Mutating an antibody Fv against antibiotic biosynthesis monooxygenase

The target, antibiotic biosynthesis monooxygenase: MIARLWHGRTPTEKADDYLAFLQQRALPDYRSTPGNIAAYILRRAEGEVTHFTTLTYWHSLESIEAFAGSDISQAKYYPEDADFLLEYEATVQHSELYS

The starting Fv, with its heavy and light chains each numbered sequentially: VH: EVQLVQSGAEVKKPGASVKVSCKASGYTFTKSPMYWVRQAPGQGLEWIGEIEPFDGKTNFNEKFKSRATLTVDTSTSTAYLELSSLRSEDTAVYYCARGFKYDYWGQGTLVTVSS VL: DIQMTQSPSSLSASVGDRVTITCKASQNIYNNLAWFQQKPGKAPKGLIYSASKLQSGVPSRFSGSGSGTDFTLTISSLQPEDFATYYCQQYYSRPYTFGQGTKVEIK

The two are predicted to dock like this:
Amino acid sequence: MIARLWHGRTPTEKADDYLAFLQQRALPDYRSTPGNIAAYILRRAEGEVTHFTTLTYWHSLESIEAFAGSDISQAKYYPEDADFLLEYEATVQHSELYS
Amino acid sequence: EVQLVQSGAEVKKPGASVKVSCKASGYTFTKSPMYWVRQAPGQGLEWIGEIEPFDGKTNFNEKFKSRATLTVDTSTSTAYLELSSLRSEDTAVYYCARGFKYDYWGQGTLVTVSS
Amino acid sequence: DIQMTQSPSSLSASVGDRVTITCKASQNIYNNLAWFQQKPGKAPKGLIYSASKLQSGVPSRFSGSGSGTDFTLTISSLQPEDFATYYCQQYYSRPYTFGQGTKVEIK
Repeated sequence: MIARLWHGRTPTEKADDYLAFLQQRALPDYRSTPGNIAAYILRRAEGEVTHFTTLTYWHSLESIEAFAGSDISQAKYYPEDADFLLEYEATVQHSELYS
Repeated sequence: EVQLVQSGAEVKKPGASVKVSCKASGYTFTKSPMYWVRQAPGQGLEWIGEIEPFDGKTNFNEKFKSRATLTVDTSTSTAYLELSSLRSEDTAVYYCARGFKYDYWGQGTLVTVSS
Repeated sequence: DIQMTQSPSSLSASVGDRVTITCKASQNIYNNLAWFQQKPGKAPKGLIYSASKLQSGVPSRFSGSGSGTDFTLTISSLQPEDFATYYCQQYYSRPYTFGQGTKVEIK
């Protein structure tokens, strides 16, 4: 089982709308990809900046390729991200998941 | 102001196709997904599918996937639903709706399929 | 597919009444639920998204609550313009699905 973590930051005043956007666009895209086990959003306010992490669980790295393409380490972005994100982190982390 | 203006009512015979248009104005067309929903007379709402105007990516309710085509023309800010092999049970009002909150809806297009 | 079941199918109420409509999902959808109002011959109108957040311009007498599988739309004091059919919709996973609707009628 593989965890994929993406991180981004928004101005705090935009955080509620960004959360709703991620829930209505990004998470359904993850969940509709074969091999996705689960998708979650972690949110942490830090003054005037709010951090977002998408935490997704996958059966395998091959399953992630169906979502992310052949270079799974590259982050994916939507057109709407430009209205919210302070910067675009280029890469995402993958970790083996044990319980 | 955001507006979605749909094409007029259609009467079709079984086996024909119909193409419904949804012209958008008042926002950046390529920034928001377009959803299609239908409602048979006296019935509830049914999600048909969606299209991302910026790259043409679509997702469909499997019930419609073999007969429905969603397209956009970004030069005219217009979305299209085409439904082929029409049956009498496809008689419905067809709506387009915009955005991740469904905050704007077209006025609806009645498609009547009868012999 | 995620099934959405509304209760009741219809109700009769008077102006000023508190009205409660419930929606049950066949699996956990967290807070991925919207409520819509539809009047005869009109397109649906969004009321609530994320289970409890009001759409812009929606009167404060409307409220939504719940998470997981059980959700509620409440109208605290029914007004004449609120007689309509109400639908819930899940958007947790495709295909997105609606409840069968609840018709709110004048008593």

Every structure and binding outcome here comes from prediction, and none has been measured.

Trial 1. Q: Heavy Pro33, in CDR-H1, packs against target Arg25. Would the heavy P33M variant be preferred over the baseline, meaning the best design so far, for engaging the target? A: Yes, it is predicted to bind better, and P33M joins the baseline. Met33 still packs on Arg25, and its backbone makes a hydrogen bond to target Glu80. Heavy Phe100 gains contact with target Phe84, while hydrogen bonds from heavy Lys101 to target Gln24 and from light Arg94 to target Ser32 disappear. Replacing proline frees a backbone NH, which may help, though the fit of methionine's flexible side chain could matter as much or more.

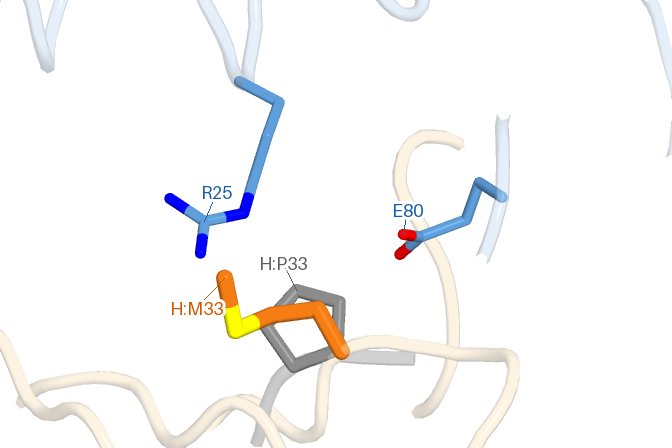
Heavy P33M beside target Arg25 and Glu80, with the old side chain in gray, the new one in orange and target residues in blue. Dashes in these pictures mark polar contacts in a single prediction; some don't hold up in repeat predictions, and the text doesn't count them.

Trial 2. Q: Light Tyr49, a framework residue, hydrogen-bonds to target Asp17 and rests on target Ala20. What is the binding verdict on light Y49N? A: Indifferent: no real change is predicted, and the baseline keeps Tyr49. Asn49 only grazes Ala20, while light Arg94 picks up a hydrogen bond to the backbone of target Pro28. Either the tyrosine's contacts contribute little, or the new bond makes up for them.

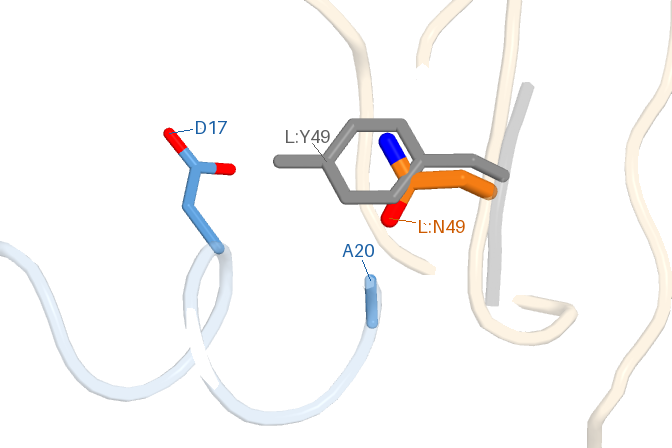
Light Y49N, shown with target Asp17 and Ala20.

Trial 3. Q: Light Asn31, in CDR-L1, forms a hydrogen bond with target Gln23. True or false: the light N31Q variant would outperform the baseline in binding the target. A: False, it is predicted to underperform, so Asn31 stays. Gln31 hardly reaches Gln23, although light Tyr91 now packs on that residue. Glutamine offers the same amide group on a longer arm, which suggests that the hydrogen bond depends on placing the amide precisely.

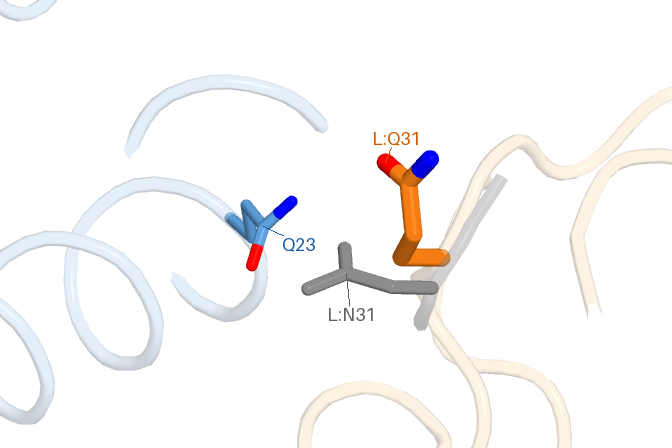
Light N31Q next to target Gln23.

Trial 4. Q: Heavy Lys31, in CDR-H1, makes a salt bridge with target Asp83. Hypothetically, would heavy K31R make this binder worse at binding the target or better? A: Better, by prediction, and K31R is carried forward. Arg31 makes the same salt bridge, so no new partner accounts for the gain. Arginine's broad, flat guanidinium group may simply meet the aspartate with better geometry than lysine's single amine does.

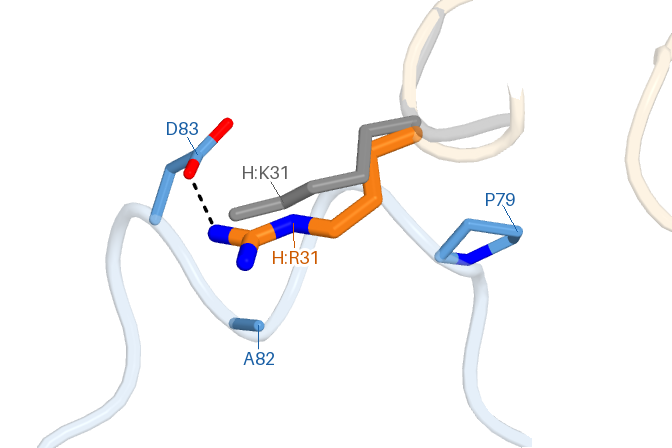
Heavy K31R with target Pro79, Ala82 and Asp83.

Trial 5. Q: Light Tyr91, in CDR-L3, lies against target Gln23 and Gln24. What does light Y91D do to binding? A: It strengthens predicted binding, and Y91D enters the baseline alongside heavy P33M and K31R. Asp91 packs on Gln24 but no longer on Gln23. The contacts do not explain the improvement. One possibility is that a short polar side chain sits more comfortably by these glutamines than a bulky ring.

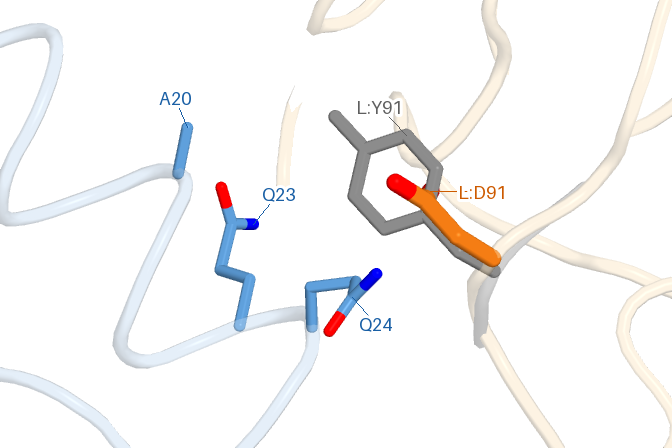
Light Y91D among target Ala20, Gln23 and Gln24.

Trial 6. Q: In the updated baseline, light Asn31 still hydrogen-bonds to target Gln23. Would the light N31L variant be preferred for engaging the target? A: No, the baseline is predicted to bind better and is retained. Leu31 has no lasting contact with the target, and light Tyr96 stops packing on target Gln24. Leucine is close to asparagine in size, but its side chain cannot form hydrogen bonds. Together with N31Q, this suggests that the position needs both a polar group and the right length.

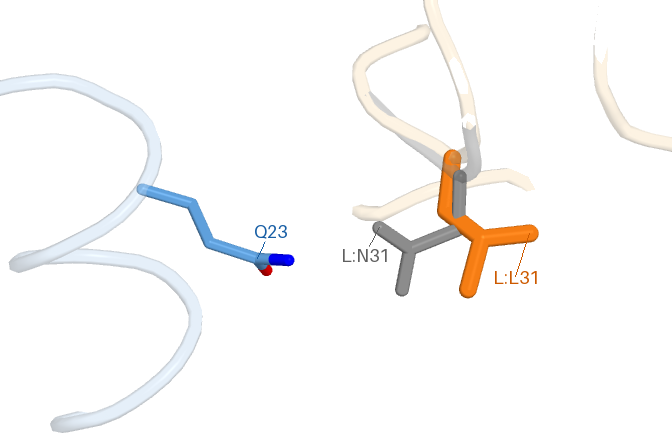
Light N31L, drawn with target Gln23.

Trial 7. Q: Light Ser50, in CDR-L2, just brushes target Ala20. What is the binding verdict on light S50L? A: Unfavorable: weaker binding is predicted, and Ser50 remains. Leu50 packs on target Leu19 and Ala20, and neighboring light Tyr49 gains packing on target Asp17. These added contacts would seem helpful, so they do not account for the result. The larger side chain may crowd the target helix or nearby binder residues.

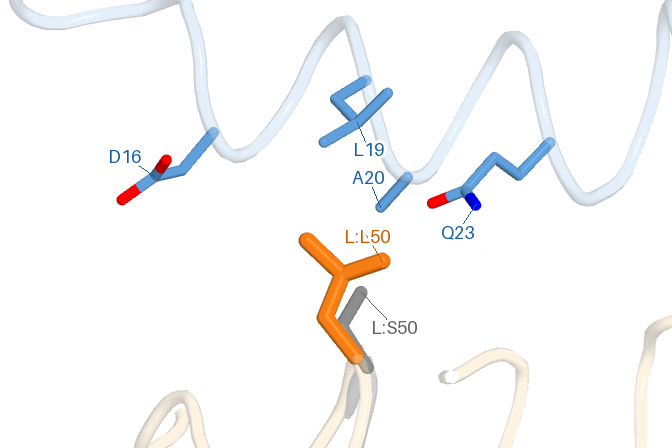
Light S50L with target Asp16, Leu19, Ala20 and Gln23.

Trial 8. Q: Heavy Lys101, in CDR-H3, forms a salt bridge with target Asp17. True or false: the heavy K101N variant would outperform the baseline. A: False, it is predicted to underperform by a wide margin, and Lys101 is kept. Asn101 makes no stable contact with the target, the antibody shifts its position, and heavy Phe100 loses touch with target Phe84. Short and neutral, asparagine cannot replace the salt bridge, and lysine's particular fit here probably helps hold the loop in place.

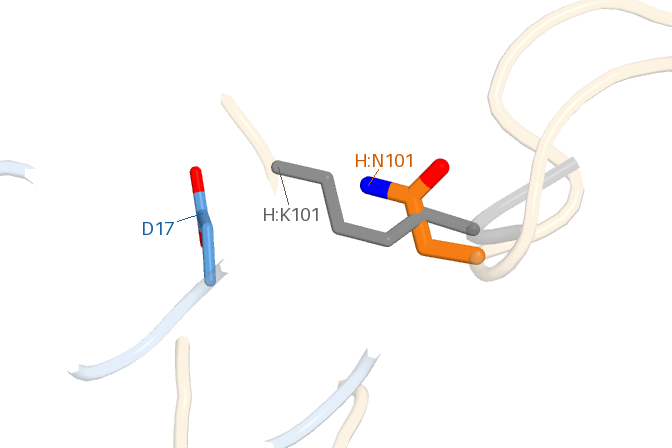
Heavy K101N beside target Asp17.

Trial 9. Q: Heavy Arg31 now packs on target Ala82 as well as pairing with target Asp83. Would heavy R31Y make this binder worse or better? A: Much worse, according to the prediction, so the baseline holds on to Arg31. Tyr31 merely skims target Pro79 and Glu80. Packing on target Gln24 is gained by heavy Phe100 and lost by light Tyr96. The likely cost is the missing salt bridge, for which a rigid, uncharged ring offers little in return.

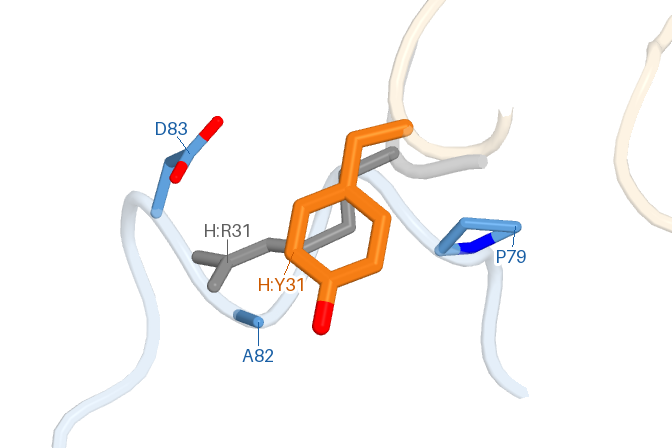
Heavy R31Y near target Pro79, Ala82 and Asp83.

Trial 10. Q: Starting again from heavy Arg31, with its contacts to target Ala82 and Asp83, what does heavy R31M do to binding? A: It weakens predicted binding, and Arg31 stays. Met31 packs on target Pro79 instead, which may be why it suffers less than tyrosine. Both neutral residues fall short of arginine, while lysine keeps the salt bridge yet also trails it. The position therefore appears to reward a positive charge, best delivered by a guanidinium group.

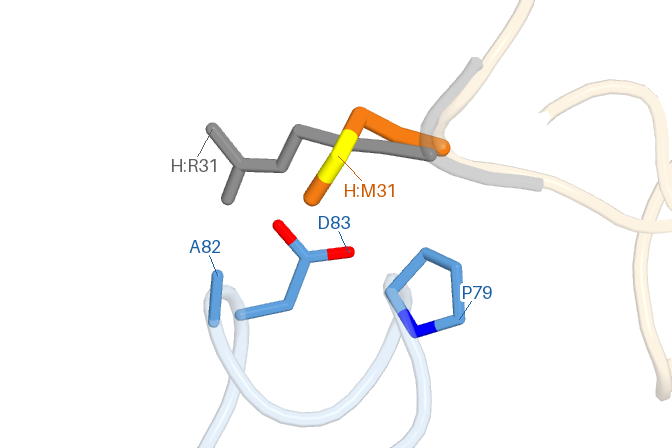
Heavy R31M, shown with target Pro79, Ala82 and Asp83.

Trial 11. Q: Heavy Phe54, in CDR-H2, packs against target Pro79. Would the heavy F54W variant be preferred over the baseline? A: No, the baseline has the better predicted binding and keeps Phe54. Trp54 spreads over target Arg25, Pro79 and Glu80, but heavy Met33 loses its backbone hydrogen bond to Glu80. Heavy Glu52 also leaves Pro79 and trades one like-charged neighbor, Glu80, for another, target Asp29. The larger ring seems to win its contacts by displacing those of the residues around it.

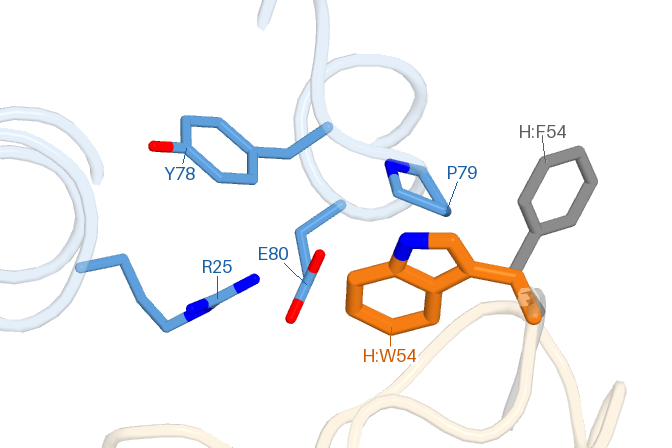
Heavy F54W with target Arg25, Tyr78, Pro79 and Glu80.

Trial 12. Q: Heavy Lys101 pairs with target Asp17 in the baseline. What is the binding verdict on heavy K101R? A: Unfavorable: the prediction is weaker binding, so the lysine remains. Arg101 preserves the salt bridge, while heavy Phe100 gains packing on target Gln24 and light Tyr96 loses it. The drop is smaller than with asparagine, suggesting that charge matters but that the slimmer lysine fits better. The same substitution that helps at heavy position 31 does not help here.

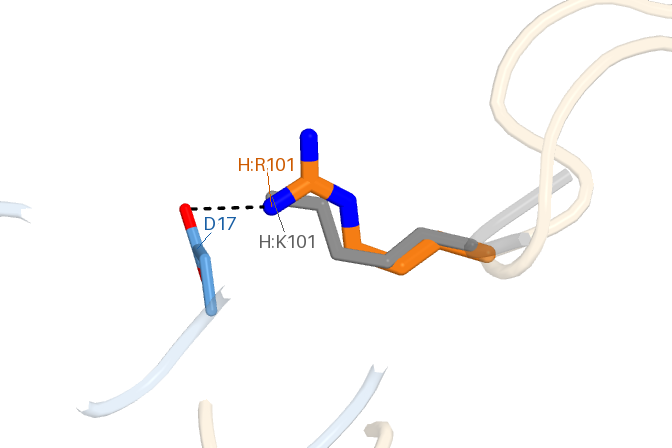
Heavy K101R next to target Asp17.

Trial 13. Q: Heavy Glu52, in CDR-H2, makes a salt bridge with target Arg25 and packs on target Pro79, but it also sits near the like charge of target Glu80. True or false: the heavy E52N variant would outperform the baseline. A: False, it is predicted to do far worse, and Glu52 is retained. Asn52 has only slight contact with Arg25 and Pro79, and packing on target Gln24 again passes from light Tyr96 to heavy Phe100. The salt bridge and packing are apparently worth much more than any relief from repulsion.

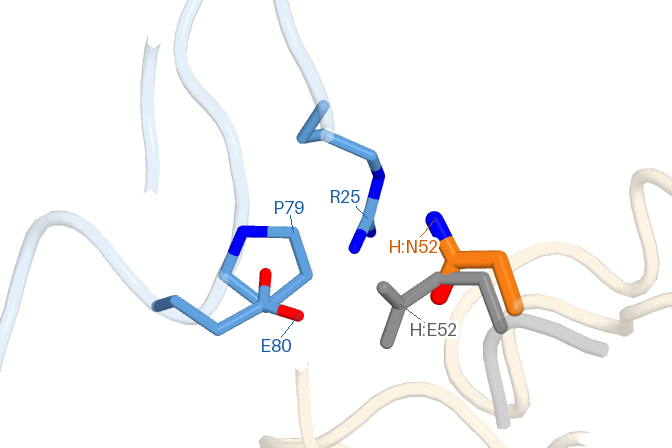
Heavy E52N among target Arg25, Pro79 and Glu80.

Trial 14. Q: Heavy Tyr102, in CDR-H3, makes only glancing contact with target Gln24. Would heavy Y102D make this binder worse or better? A: Far worse in the prediction, so Tyr102 stays. Asp102 has no persistent target contact, and light Tyr96 loses its packing on Gln24. Such small changes do not readily explain so large a drop. The tyrosine may support the shape of the loop, or an added negative charge may be unwelcome near the acidic stretch of the target.

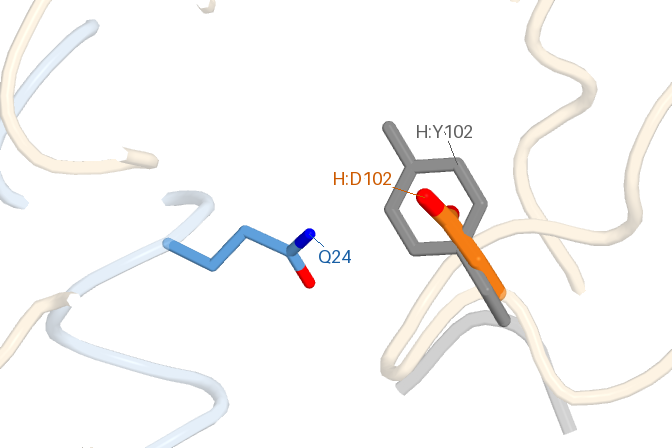
Heavy Y102D, drawn with target Gln24.

Trial 15. Q: Heavy Phe100, in CDR-H3, nestles against target Asp17, Ala20, Phe21 and Phe84, and its backbone hydrogen-bonds to target Gln24. What does heavy F100L do to binding? A: It greatly weakens predicted binding, and the baseline keeps Phe100. Leu100 retains the backbone bond and packs on Ala20, Phe21 and Gln24, but it no longer reaches Asp17 or Phe84. Light Tyr96 also comes off Gln24. Being hydrophobic seems insufficient here, probably because it takes an aromatic ring to fill the space by the target's phenylalanines.

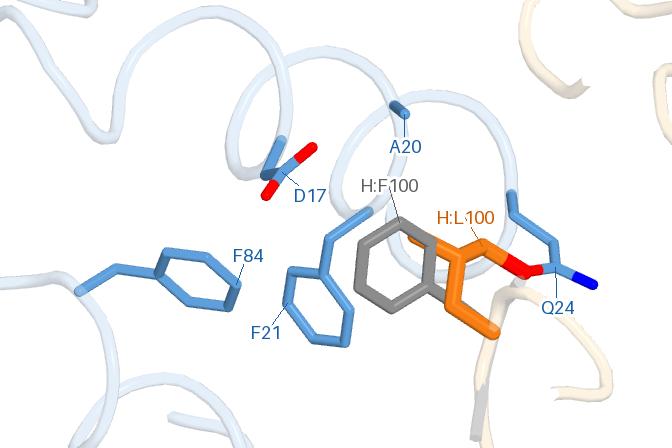
Heavy F100L with target Asp17, Ala20, Phe21, Gln24 and Phe84.

Trial 16. Q: Heavy Met33 packs on target Arg25 and makes a backbone hydrogen bond to target Glu80. Would the heavy M33L variant be preferred over the baseline? A: No, the baseline is predicted to bind much better, and Met33 remains. Leu33 keeps both interactions. Light Tyr96 loses its packing on target Gln24, but that also happens in milder setbacks, so the contacts leave this result largely unexplained. The backbone bond alone evidently does not secure methionine's advantage, and its unbranched chain may fit where branched leucine cannot.

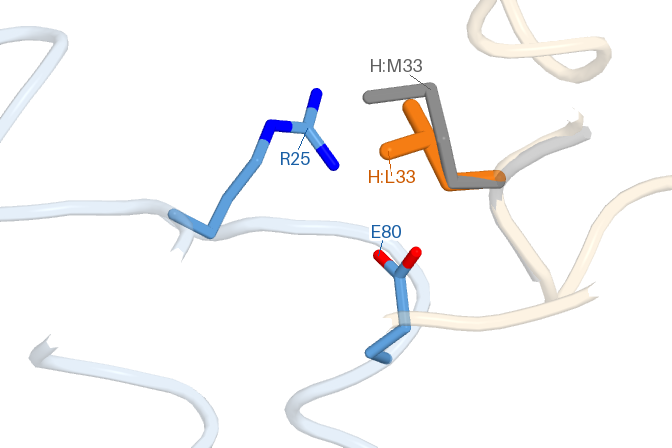
Heavy M33L beside target Arg25 and Glu80.

Trial 17. Q: Light Tyr49 still hydrogen-bonds to target Asp17 and packs on target Ala20. What is the binding verdict on light Y49E? A: Unfavorable: much weaker binding is predicted, and Tyr49 is kept. Glu49 places a negative charge close to Asp17. Light Lys53 switches its salt bridge from target Asp16 to Asp17, and heavy Phe100 gains packing on target Gln24. Since neutral asparagine is tolerated here, charge repulsion is a likelier cause than the loss of the ring.

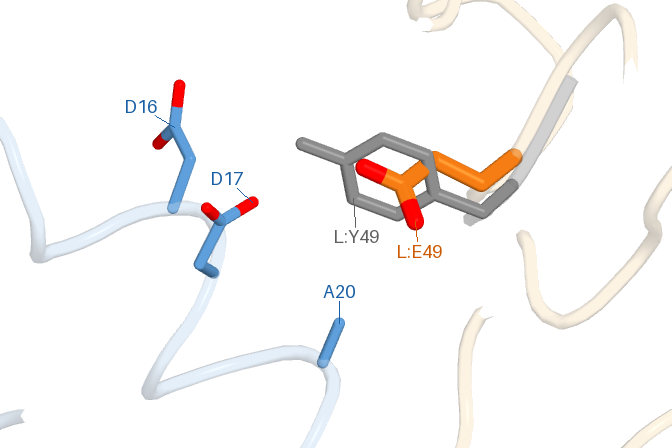
Light Y49E near target Asp16, Asp17 and Ala20.

The best design overall carries heavy P33M, heavy K31R and light Y91D. It is predicted to bind far better than the starting Fv, and its interface is modelled with confidence.

Final sequence: VH: EVQLVQSGAEVKKPGASVKVSCKASGYTFTRSMMYWVRQAPGQGLEWIGEIEPFDGKTNFNEKFKSRATLTVDTSTSTAYLELSSLRSEDTAVYYCARGFKYDYWGQGTLVTVSS VL: DIQMTQSPSSLSASVGDRVTITCKASQNIYNNLAWFQQKPGKAPKGLIYSASKLQSGVPSRFSGSGSGTDFTLTISSLQPEDFATYYCQQDYSRPYTFGQGTKVEIK

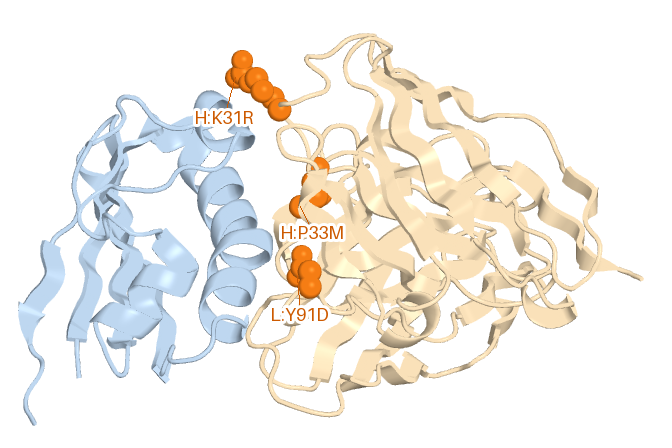
The whole final complex, with the target in pale blue, the binder in pale orange and the side chains that differ from the start as orange spheres.

For this target, the predictions favor complementary charges on well-fitted side chains: arginine at heavy 31 for target Asp83, lysine at heavy 101 for target Asp17, and glutamate at heavy 52 for target Arg25. Light Lys53 and Arg94 also pair with target Asp16 and Asp29, though neither is tested by mutation.

For packing, they favor phenylalanine at heavy 100 against target Ala20, Phe21 and Phe84, methionine at heavy 33 against target Arg25, and phenylalanine at heavy 54 against target Pro79. Short polar residues suit the target's glutamines, with light Asn31 at Gln23 and light Asp91 at Gln24. Heavy Tyr102 is worth keeping despite its slight contact, while light 49 accepts either tyrosine or asparagine.

The predictions count against giving up the tested salt bridges, putting a negative charge at light 49 or heavy 102, and adding bulk at light 50 or heavy 54. They also discourage assuming that similar residues are interchangeable, since this surface appears to select for length and shape as well as chemistry.